Engineer: The target is an archaeal TPD domain-containing protein: MKYNDYRAIYDNLRRPKDIYDLSEKLGLDEELLDVLYTQRTVRETTKIFYRVKNQGHRLIKEWKGGQSLLNIAKKWRFSPILTGLFIFQEMGHSKKEFWKYVRDPEKIDNVRLRKEIIQITNADFVYSPWASEKQYQRGVWGEDLLQEWLDEQDINYRTEKDLRGEFPKTPDCLFDKPMELNGWEIHWIESKATFGDNIEIKKNIKRQLAPYVSLFGRGLVVYWFGFLDDFQGPEDIIITDDRILKWKFCTKS

The starting design is an 86-residue minibinder: GDEEFEDKIKYAKFFFKRFFPIFILDDDGDPDDDEFLELMEKAFKKFKKKLKKIRKEEGEEAVASFENVFFLFLDFLDDYEDEYNN

Predicted structure:
């Protein structure tokens, strides 16, 4: 994806509704837009989290004044679930108590709170239990896709489960000996069910991929939802997307 | 079994990456800072040990669902947040 195209999409993914509006207008995949929306929302929420938390006295005052949890979240441009959490904490409830209500809203006796907890749960595409599970399962899907592609080629590899803490950091797939793929000699592959923008790729290099290079040598990361075409990465980390599925390992060279 | 438990550990690591920074960092903290990343890694190792202990002492059912692991993580965060800020 070209940087300017990425910016035009990324900067306009401010609400869950924007996923569907941009998909319709631009003919883009909704799952890609959900991934980008999630990446943007996590970054923005992290920046303002304490600013909103420190305003908990104002949040509960607005709620007691008649505003719904969801409308307060929209006003503050903040996570509906985390807004509900802060208001519940101002009432004297723990994080655990709040999440029990989110999981079982039918156990809430207060009719207003039961209705509003359901509203924020349905509205939060990032921090709700259903959205968190969807995002986790997307990562599992990406790892399964990588393994299926390797298995179809009869490639031997070890996973994190196979390695069982043998190394301080473990890639998704580690080869016992280096393998030749598309003219590169690689030792490992990492699956990312995200979009590789500058922030994402730089973070992954620092936290995971550079350590893999130090431990195992050159490797490859696959961003299943694409990446910025002009990203300049280190030579020992090959960056690709789902085009990898068309590539074949050289079994003998 | 051990394979199902390792899946719960992987799930727990996802929640650590999502929630630990926003609850533990102060308003000028950097989630990409090397010292914070080490703190998070150490905290996750503590939580992983707690899950292993609960599994051993209370049995497989105590850590068998993603929901139970998430509630155990929230309890850990509350205790950790109190210790970190004191």
């Amino acid at each position: 994806m070209k940087y300017n195209d990425y910016r035009a999409i990324y900067d306009n993914l401010r609400r869950p509704k924007d996923i569907y509006d941009l998909s319709e207008k631009l003919g883009l995949d909704e799952e890609l837009l959900d991934v980008l929306y999630t990446q943007r929302t996590v970054r923005e929420t992290t920046k303002i989290f304490y600013r909103v938390k420190n305003q908990g006295h104002r949040l509960i005052k607005e709620w007691k004044g008649g505003q719904s949890l969801l409308n307060i979240a929209k006003k503050w441009r903040f996570s509906p679930i985390l807004t509900g959490l802060f208001i519940f904490q101002e009432m004297g409830h723990s994080k655990k108590e709040f999440w029990k209500y989110v999981r079982d809203p039918e156990k809430i006796d207060n009719v207003r709170l039961r209705k509003e907890i359901i509203q924020i749960t349905n509205a939060d595409f990032v921090y709700s239990p259903w959205a968190s599970e969807k995002q986790y399962q997307r990562g599992v899907w990406g790892e399964d896709l990588l393994q299926e592609w390797l298995d179809e080629q009869d490639i031997n590899y070890r996973t994190e489960k196979d390695l069982r803490g043998e190394f301080p950091k473990t890639p998704d797939c580690l080869f016992d000996k280096p393998m030749e793929l598309n003219g590169w000699e690689i030792h490992w592959i990492e699956s990312k069910a995200t979009f590789g923008d500058n922030i994402e790729i730089k973070k992954n290099i620092k936290r995971q991929l550079a350590p893999y290079v130090s431990l195992f040598g050159r490797g490859l990361v696959v961003y299943w939802f694409g990446f910025l075409d002009d990203f300049q990465g280190p030579e020992d980390i090959i960056i690709t997307d789902d085009r990898i599925l068309k590539w074949k390992f050289c079994t003998k060279s | 079994g051990d394979e199902e438990f390792e899946d719960k550990i992987k799930y727990a690591k996802f929640f650590f990456k999502r929630f630990f920074p926003i609850f533990i960092l102060d308003d000028d903290g950097d989630p990409d800072d090397d010292e914070f990343l080490e703190l998070m890694e150490k905290a996750f190792k503590k939580f992983k040990k707690k899950l292993k202990k609960i599994r051993k002492e209370e049995g497989e059912e105590a850590v068998a669902s993603f929901e139970n692991v998430f509630f155990l993580f929230l309890d850990f965060l509350d205790d950790y947040e109190d210790e970190y800020n004191n």

Where do they meet?

Analyst: Binder helix 1 runs past target Y136, Q135 and Y127 to F49. Helix 4 lies against target W99 and the basic K95, K96 and R103, while a loop and helix 2 reach target K206 and R207. All structures and binding effects here are computed and would need confirming by experiment.

Engineer: Would you keep the binder's R18F mutant or drop it?

Analyst: Drop it; predicted binding suffers greatly. R18, in helix 1, rests against target V42 and Y127 and hydrogen-bonds to Q135. With phenylalanine, the binder cannot be reliably placed on the target. A ring supplies bulk but cannot donate that hydrogen bond, so bulk alone seems insufficient.

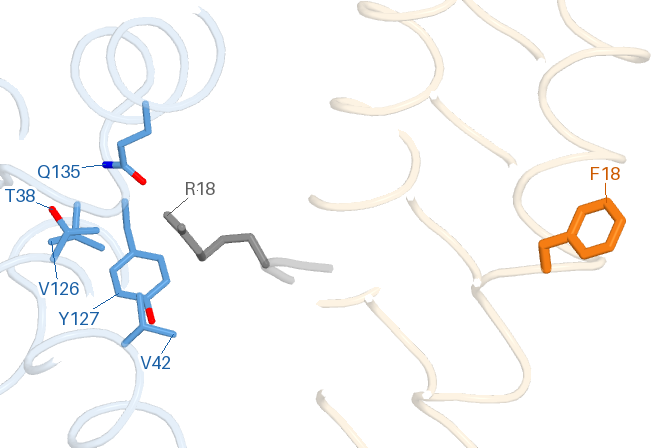
R18F laid onto the earlier design's pose, with the old side chain gray, the new one orange, and target residues including V42, Y127 and Q135 blue. Throughout, dashed lines are the polar contacts of just the one model drawn; a bond that most other predictions lack is treated as absent in the text.

Engineer: Does the F14H mutant bind more tightly than the starting design?

Analyst: No, predicted binding is essentially unchanged, so F14 stays. In helix 1, it touches target S132, Q135 and Y136, and histidine retains the last two. Elsewhere, binder D7 and N68 gain hydrogen bonds to target Y136 and R103. A smaller, more polar ring appears adequate.

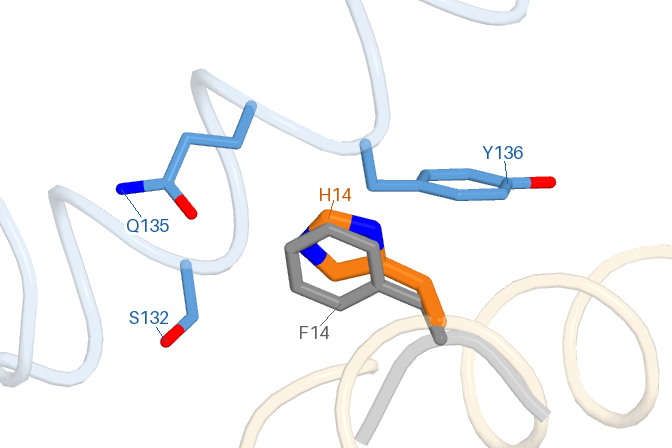
F14H beside target S132, Q135 and Y136.

Engineer: If the design acquires F14W/D26E/D27E, which way does binding move?

Analyst: Sharply downward in the prediction, so none is kept. F14 sits against target S132, Q135 and Y136, whereas the binder's loop residues D26 and D27 only graze target Y50. The mutant has no dependable bound arrangement. Tryptophan may be too large, but its effect cannot be separated from those of the longer acids.

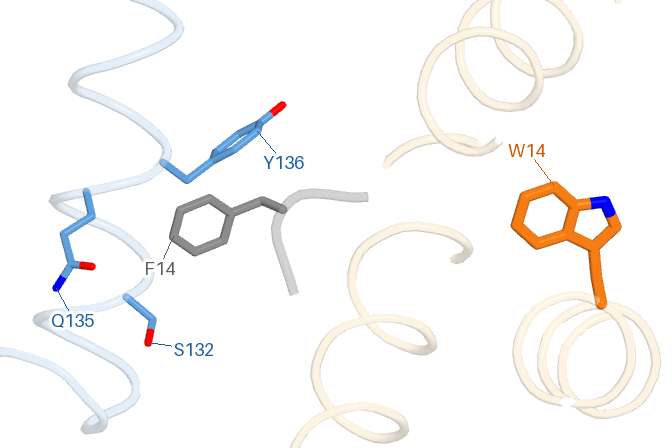
F14W laid onto the earlier design's pose, near target S132, Q135 and Y136.

Engineer: Predict the effect of K17S on complex formation.

Analyst: It is predicted to be about the same, and K17 stays. This helix 1 lysine only brushes target Q208, and serine makes no lasting contact, although binder D7 gains a hydrogen bond to target Y136. The lysine probably contributes little.

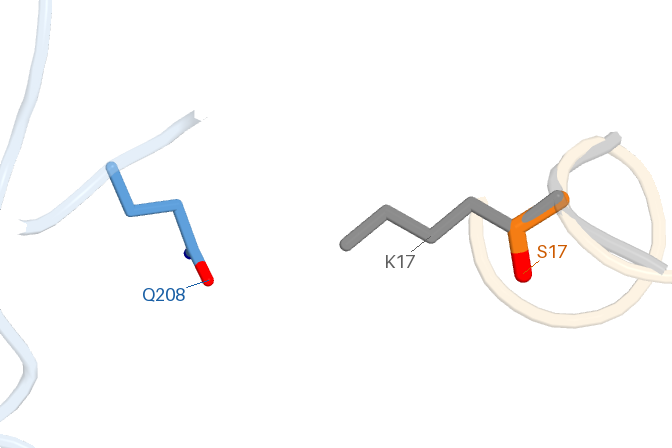
K17S near target Q208.

Engineer: Might L74E bind more poorly?

Analyst: Yes, far poorer binding is expected, so it is discarded. L74, in helix 4, lies against target W99, and with glutamate no convincing complex emerges. The likely cost is replacing a hydrophobic partner for the indole ring with a charge that prefers water.

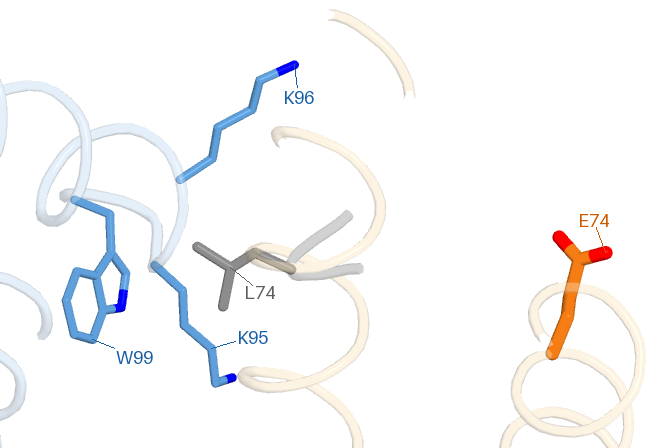
L74E laid onto the earlier design's pose, near target K95, K96 and W99.

Engineer: What is the expected affinity change for R18A?

Analyst: A large predicted decrease, so R18 stays. Alanine is too short to replace arginine's contacts with target V42, Y127 and Q135, and the binder's placement becomes uncertain. Since phenylalanine also fares badly, the site seems to need arginine's combination of reach and a polar tip.

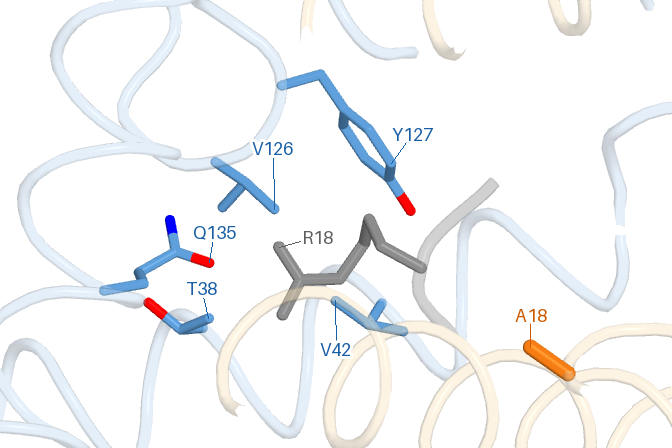
R18A laid onto the earlier design's pose, near target V42, Y127 and Q135.

Engineer: Would you keep F14Y or drop it?

Analyst: Either way, predicted binding hardly shifts, so the starting design stands. Tyrosine keeps the packing against target Q135 and Y136, loses S132 and adds a hydrogen bond to Q135. Binder D7 and N68 gain hydrogen bonds too, but D78 loses its salt bridge to target K95. These changes may offset each other.

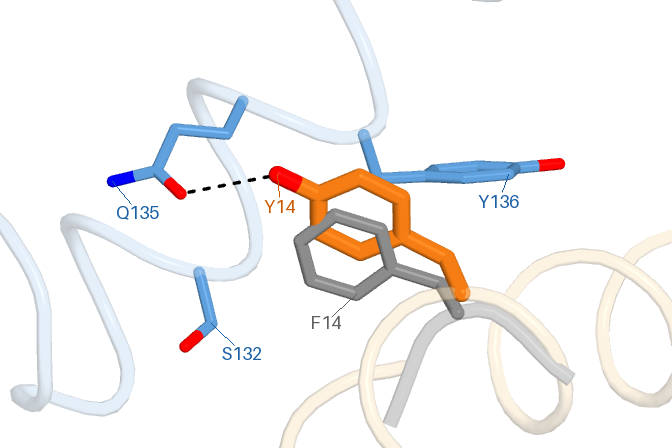
F14Y beside target S132, Q135 and Y136.

Engineer: Does F66Y bind more tightly than the starting design?

Analyst: Yes, it is predicted to, and it becomes the best design so far. F66, in helix 4, touches target Y136. Tyrosine also reaches target E133 and Q137, hydrogen-bonding to the latter, so its hydroxyl plausibly suits the polar surroundings. Binder D7 and N68 gain contacts with target Y136 and R103, while binder F14 parts from target S132 and binder D78 loses its salt bridge.

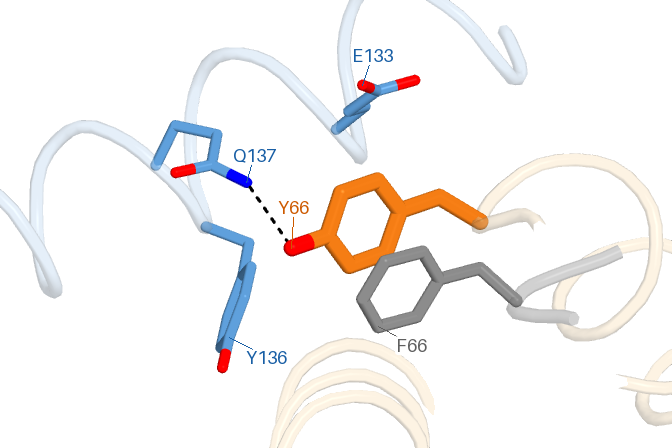
F66Y beside target E133, Y136 and Q137.

Engineer: If that design also acquires L74M, where does binding go?

Analyst: Upward, the predictions say, so M74 is carried forward with Y66. Both leucine and methionine lie against target W99, and binder F14 regains target S132. The unchanged partner does little to explain the gain, though flexible, sulfur-containing methionine may fit the indole better. Together with L74E, this suggests a preference for a nonpolar side chain.

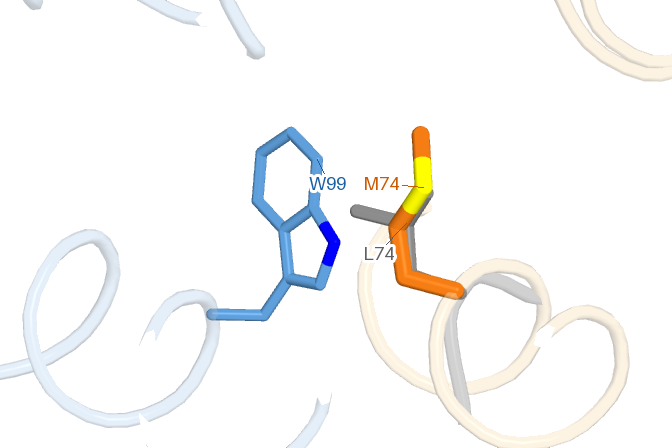
L74M beside target W99.

Engineer: What do you predict for complex formation with F15L/F23R/D27E?

Analyst: It is predicted to be favoured, and all three join the best design so far. In helix 1, L15 just reaches target S132, where F15 has no stable contact. R23 gives up phenylalanine's packing against target F49, L85 and K95 and puts a positive charge near that lysine. Loop residue 27 touches target Y50 either way.

Those changes don't explain an improvement. Elsewhere, binder I22 gains packing with target Y127, E67 a salt bridge to target R103, and D78 a hydrogen bond to target W99. These may compensate, but no single substitution can take the credit.

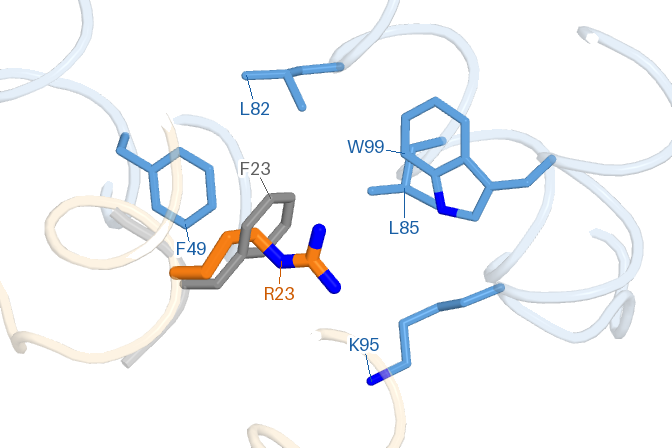
F23R among target F49, L85, K95 and W99.

Engineer: Might adding K10R weaken binding?

Analyst: No, similar binding is expected, and K10 stays. Both residues reach from helix 1 to lie against target Y136 and form a salt bridge with target E143. Either long, positive side chain apparently does the job.

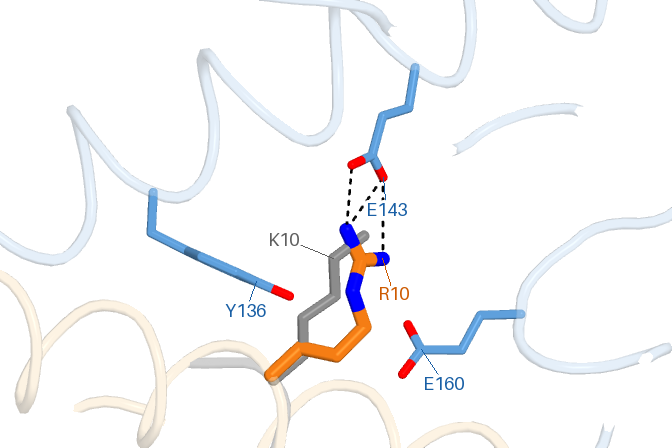
K10R near target Y136, E143 and E160.

Engineer: What affinity change is expected from I22L/R23F/I24F?

Analyst: None to speak of is predicted, so these helix 1 substitutions are left out. L22 keeps isoleucine's contacts with target T46, F49 and Y127. F23 recovers target F49 and L85 and removes the charge near K95, while F24 loses a marginal contact with target Y50.

Binder D32 gains packing against target K206, but binder E67 and E81 lose salt bridges to target R103 and K53, and the hydrogen bond from binder D78 to target W99 disappears. Gains and losses may cancel. Arginine at 23 does not appear essential.

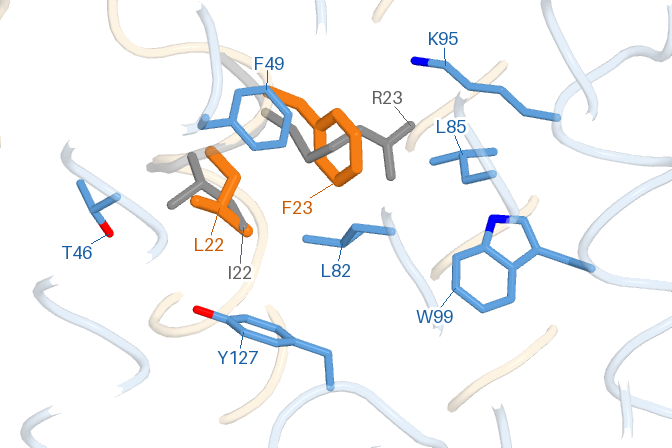
I22L/R23F near target T46, F49, L85, K95 and Y127.

Engineer: Keep or drop F14K/D78I/E81L?

Analyst: Drop it; computed binding is far weaker. K14 retains target Y136 and pairs with E143 but leaves S132 and Q135. In helix 4, I78 touches target L85 and K95 without aspartate's hydrogen bonds to K95 and W99. L81 trades salt bridges with target K53 and K95 for packing against F49 and Y50.

The binder also shifts, gaining some contacts while its D7 and K10 come off target Y136. Removing acids from a basic patch may hurt, as may losing the ring at 14, but neither effect is isolated.

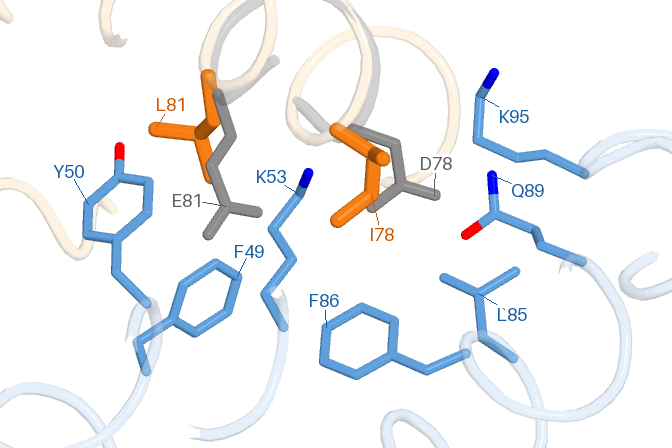
D78I/E81L with the old binder laid onto the new pose, near target F49, Y50, K53, L85 and K95.

Engineer: Does D26V/D32L/N68S bind more tightly than the best design so far?

Analyst: No, modelled binding is essentially unchanged, and none is adopted. In the loop, V26 still only skims target Y50, and L32 exchanges a backbone hydrogen bond with target R207 for packing along K203, K206 and R207. In helix 4, S68 preserves the hydrogen bond to target R103. Binder D34 gains a salt bridge to target K206 as binder E67 loses its own, so the trades seem to balance.

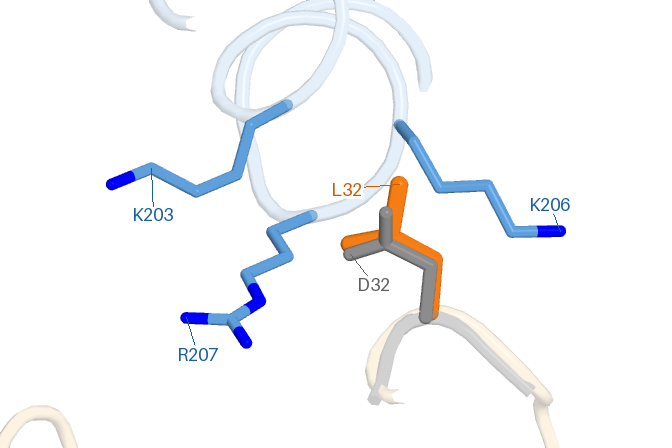
D32L beside target K203, K206 and R207.

Engineer: Suppose the best design so far acquires D34W. Which way does binding move?

Analyst: Probably nowhere; the prediction stays flat, and D34 remains. This helix 2 aspartate forms a salt bridge with target R207, while tryptophan finds no consistent partner. That ion pair appears dispensable, perhaps because water competes for both charges.

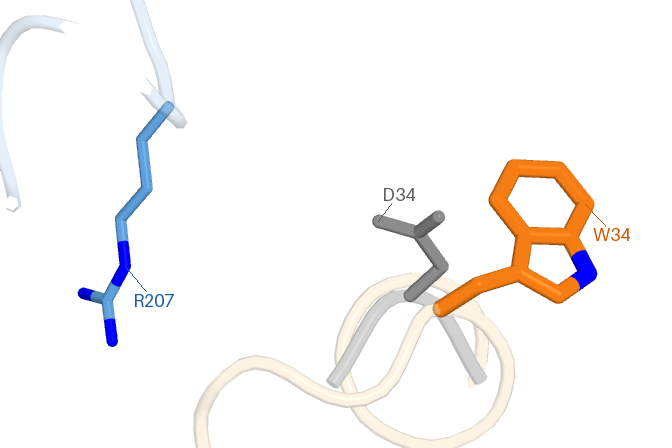
D34W near target R207.

Engineer: Which design is best overall?

Analyst: The one carrying F15L/F23R/D27E/F66Y/L74M. It is predicted to bind far better than the start, with a confidently modelled interface. Its sequence is: GDEEFEDKIKYAKFLFKRFFPIRILDEDGDPDDDEFLELMEKAFKKFKKKLKKIRKEEGEEAVASYENVFFLFMDFLDDYEDEYNN

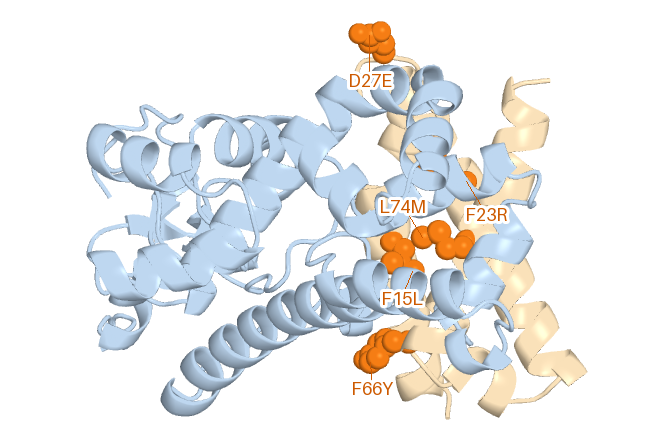
The final complex, with the target pale blue, the binder pale orange and the side chains that differ from the start as orange spheres.

Engineer: What does this target want from a binder?

Analyst: The predictions favour an interface carried by helices 1 and 4. The clearest preferences are arginine at binder position 18 for target V42, Y127 and Q135, tyrosine at 66 for target Y136 and Q137, and methionine at 74 for target W99. Position 14 accepts phenylalanine, histidine or tyrosine, and position 10 lysine or arginine. Binder L15, R23 and E27 are favoured as a set, while positions 17 and 34 tolerate the changes tried.

The favoured design also keeps binder I22 against target F49, binder F70 and F71 against target W99, and helix 4 acids facing target K53, K95, K96 and R103. The predictions argue against alanine or phenylalanine at 18 and glutamate at 74. Less certainly, because those substitutions come in groups, they disfavour tryptophan or lysine at 14 and hydrophobic replacements for the acids at 78 and 81.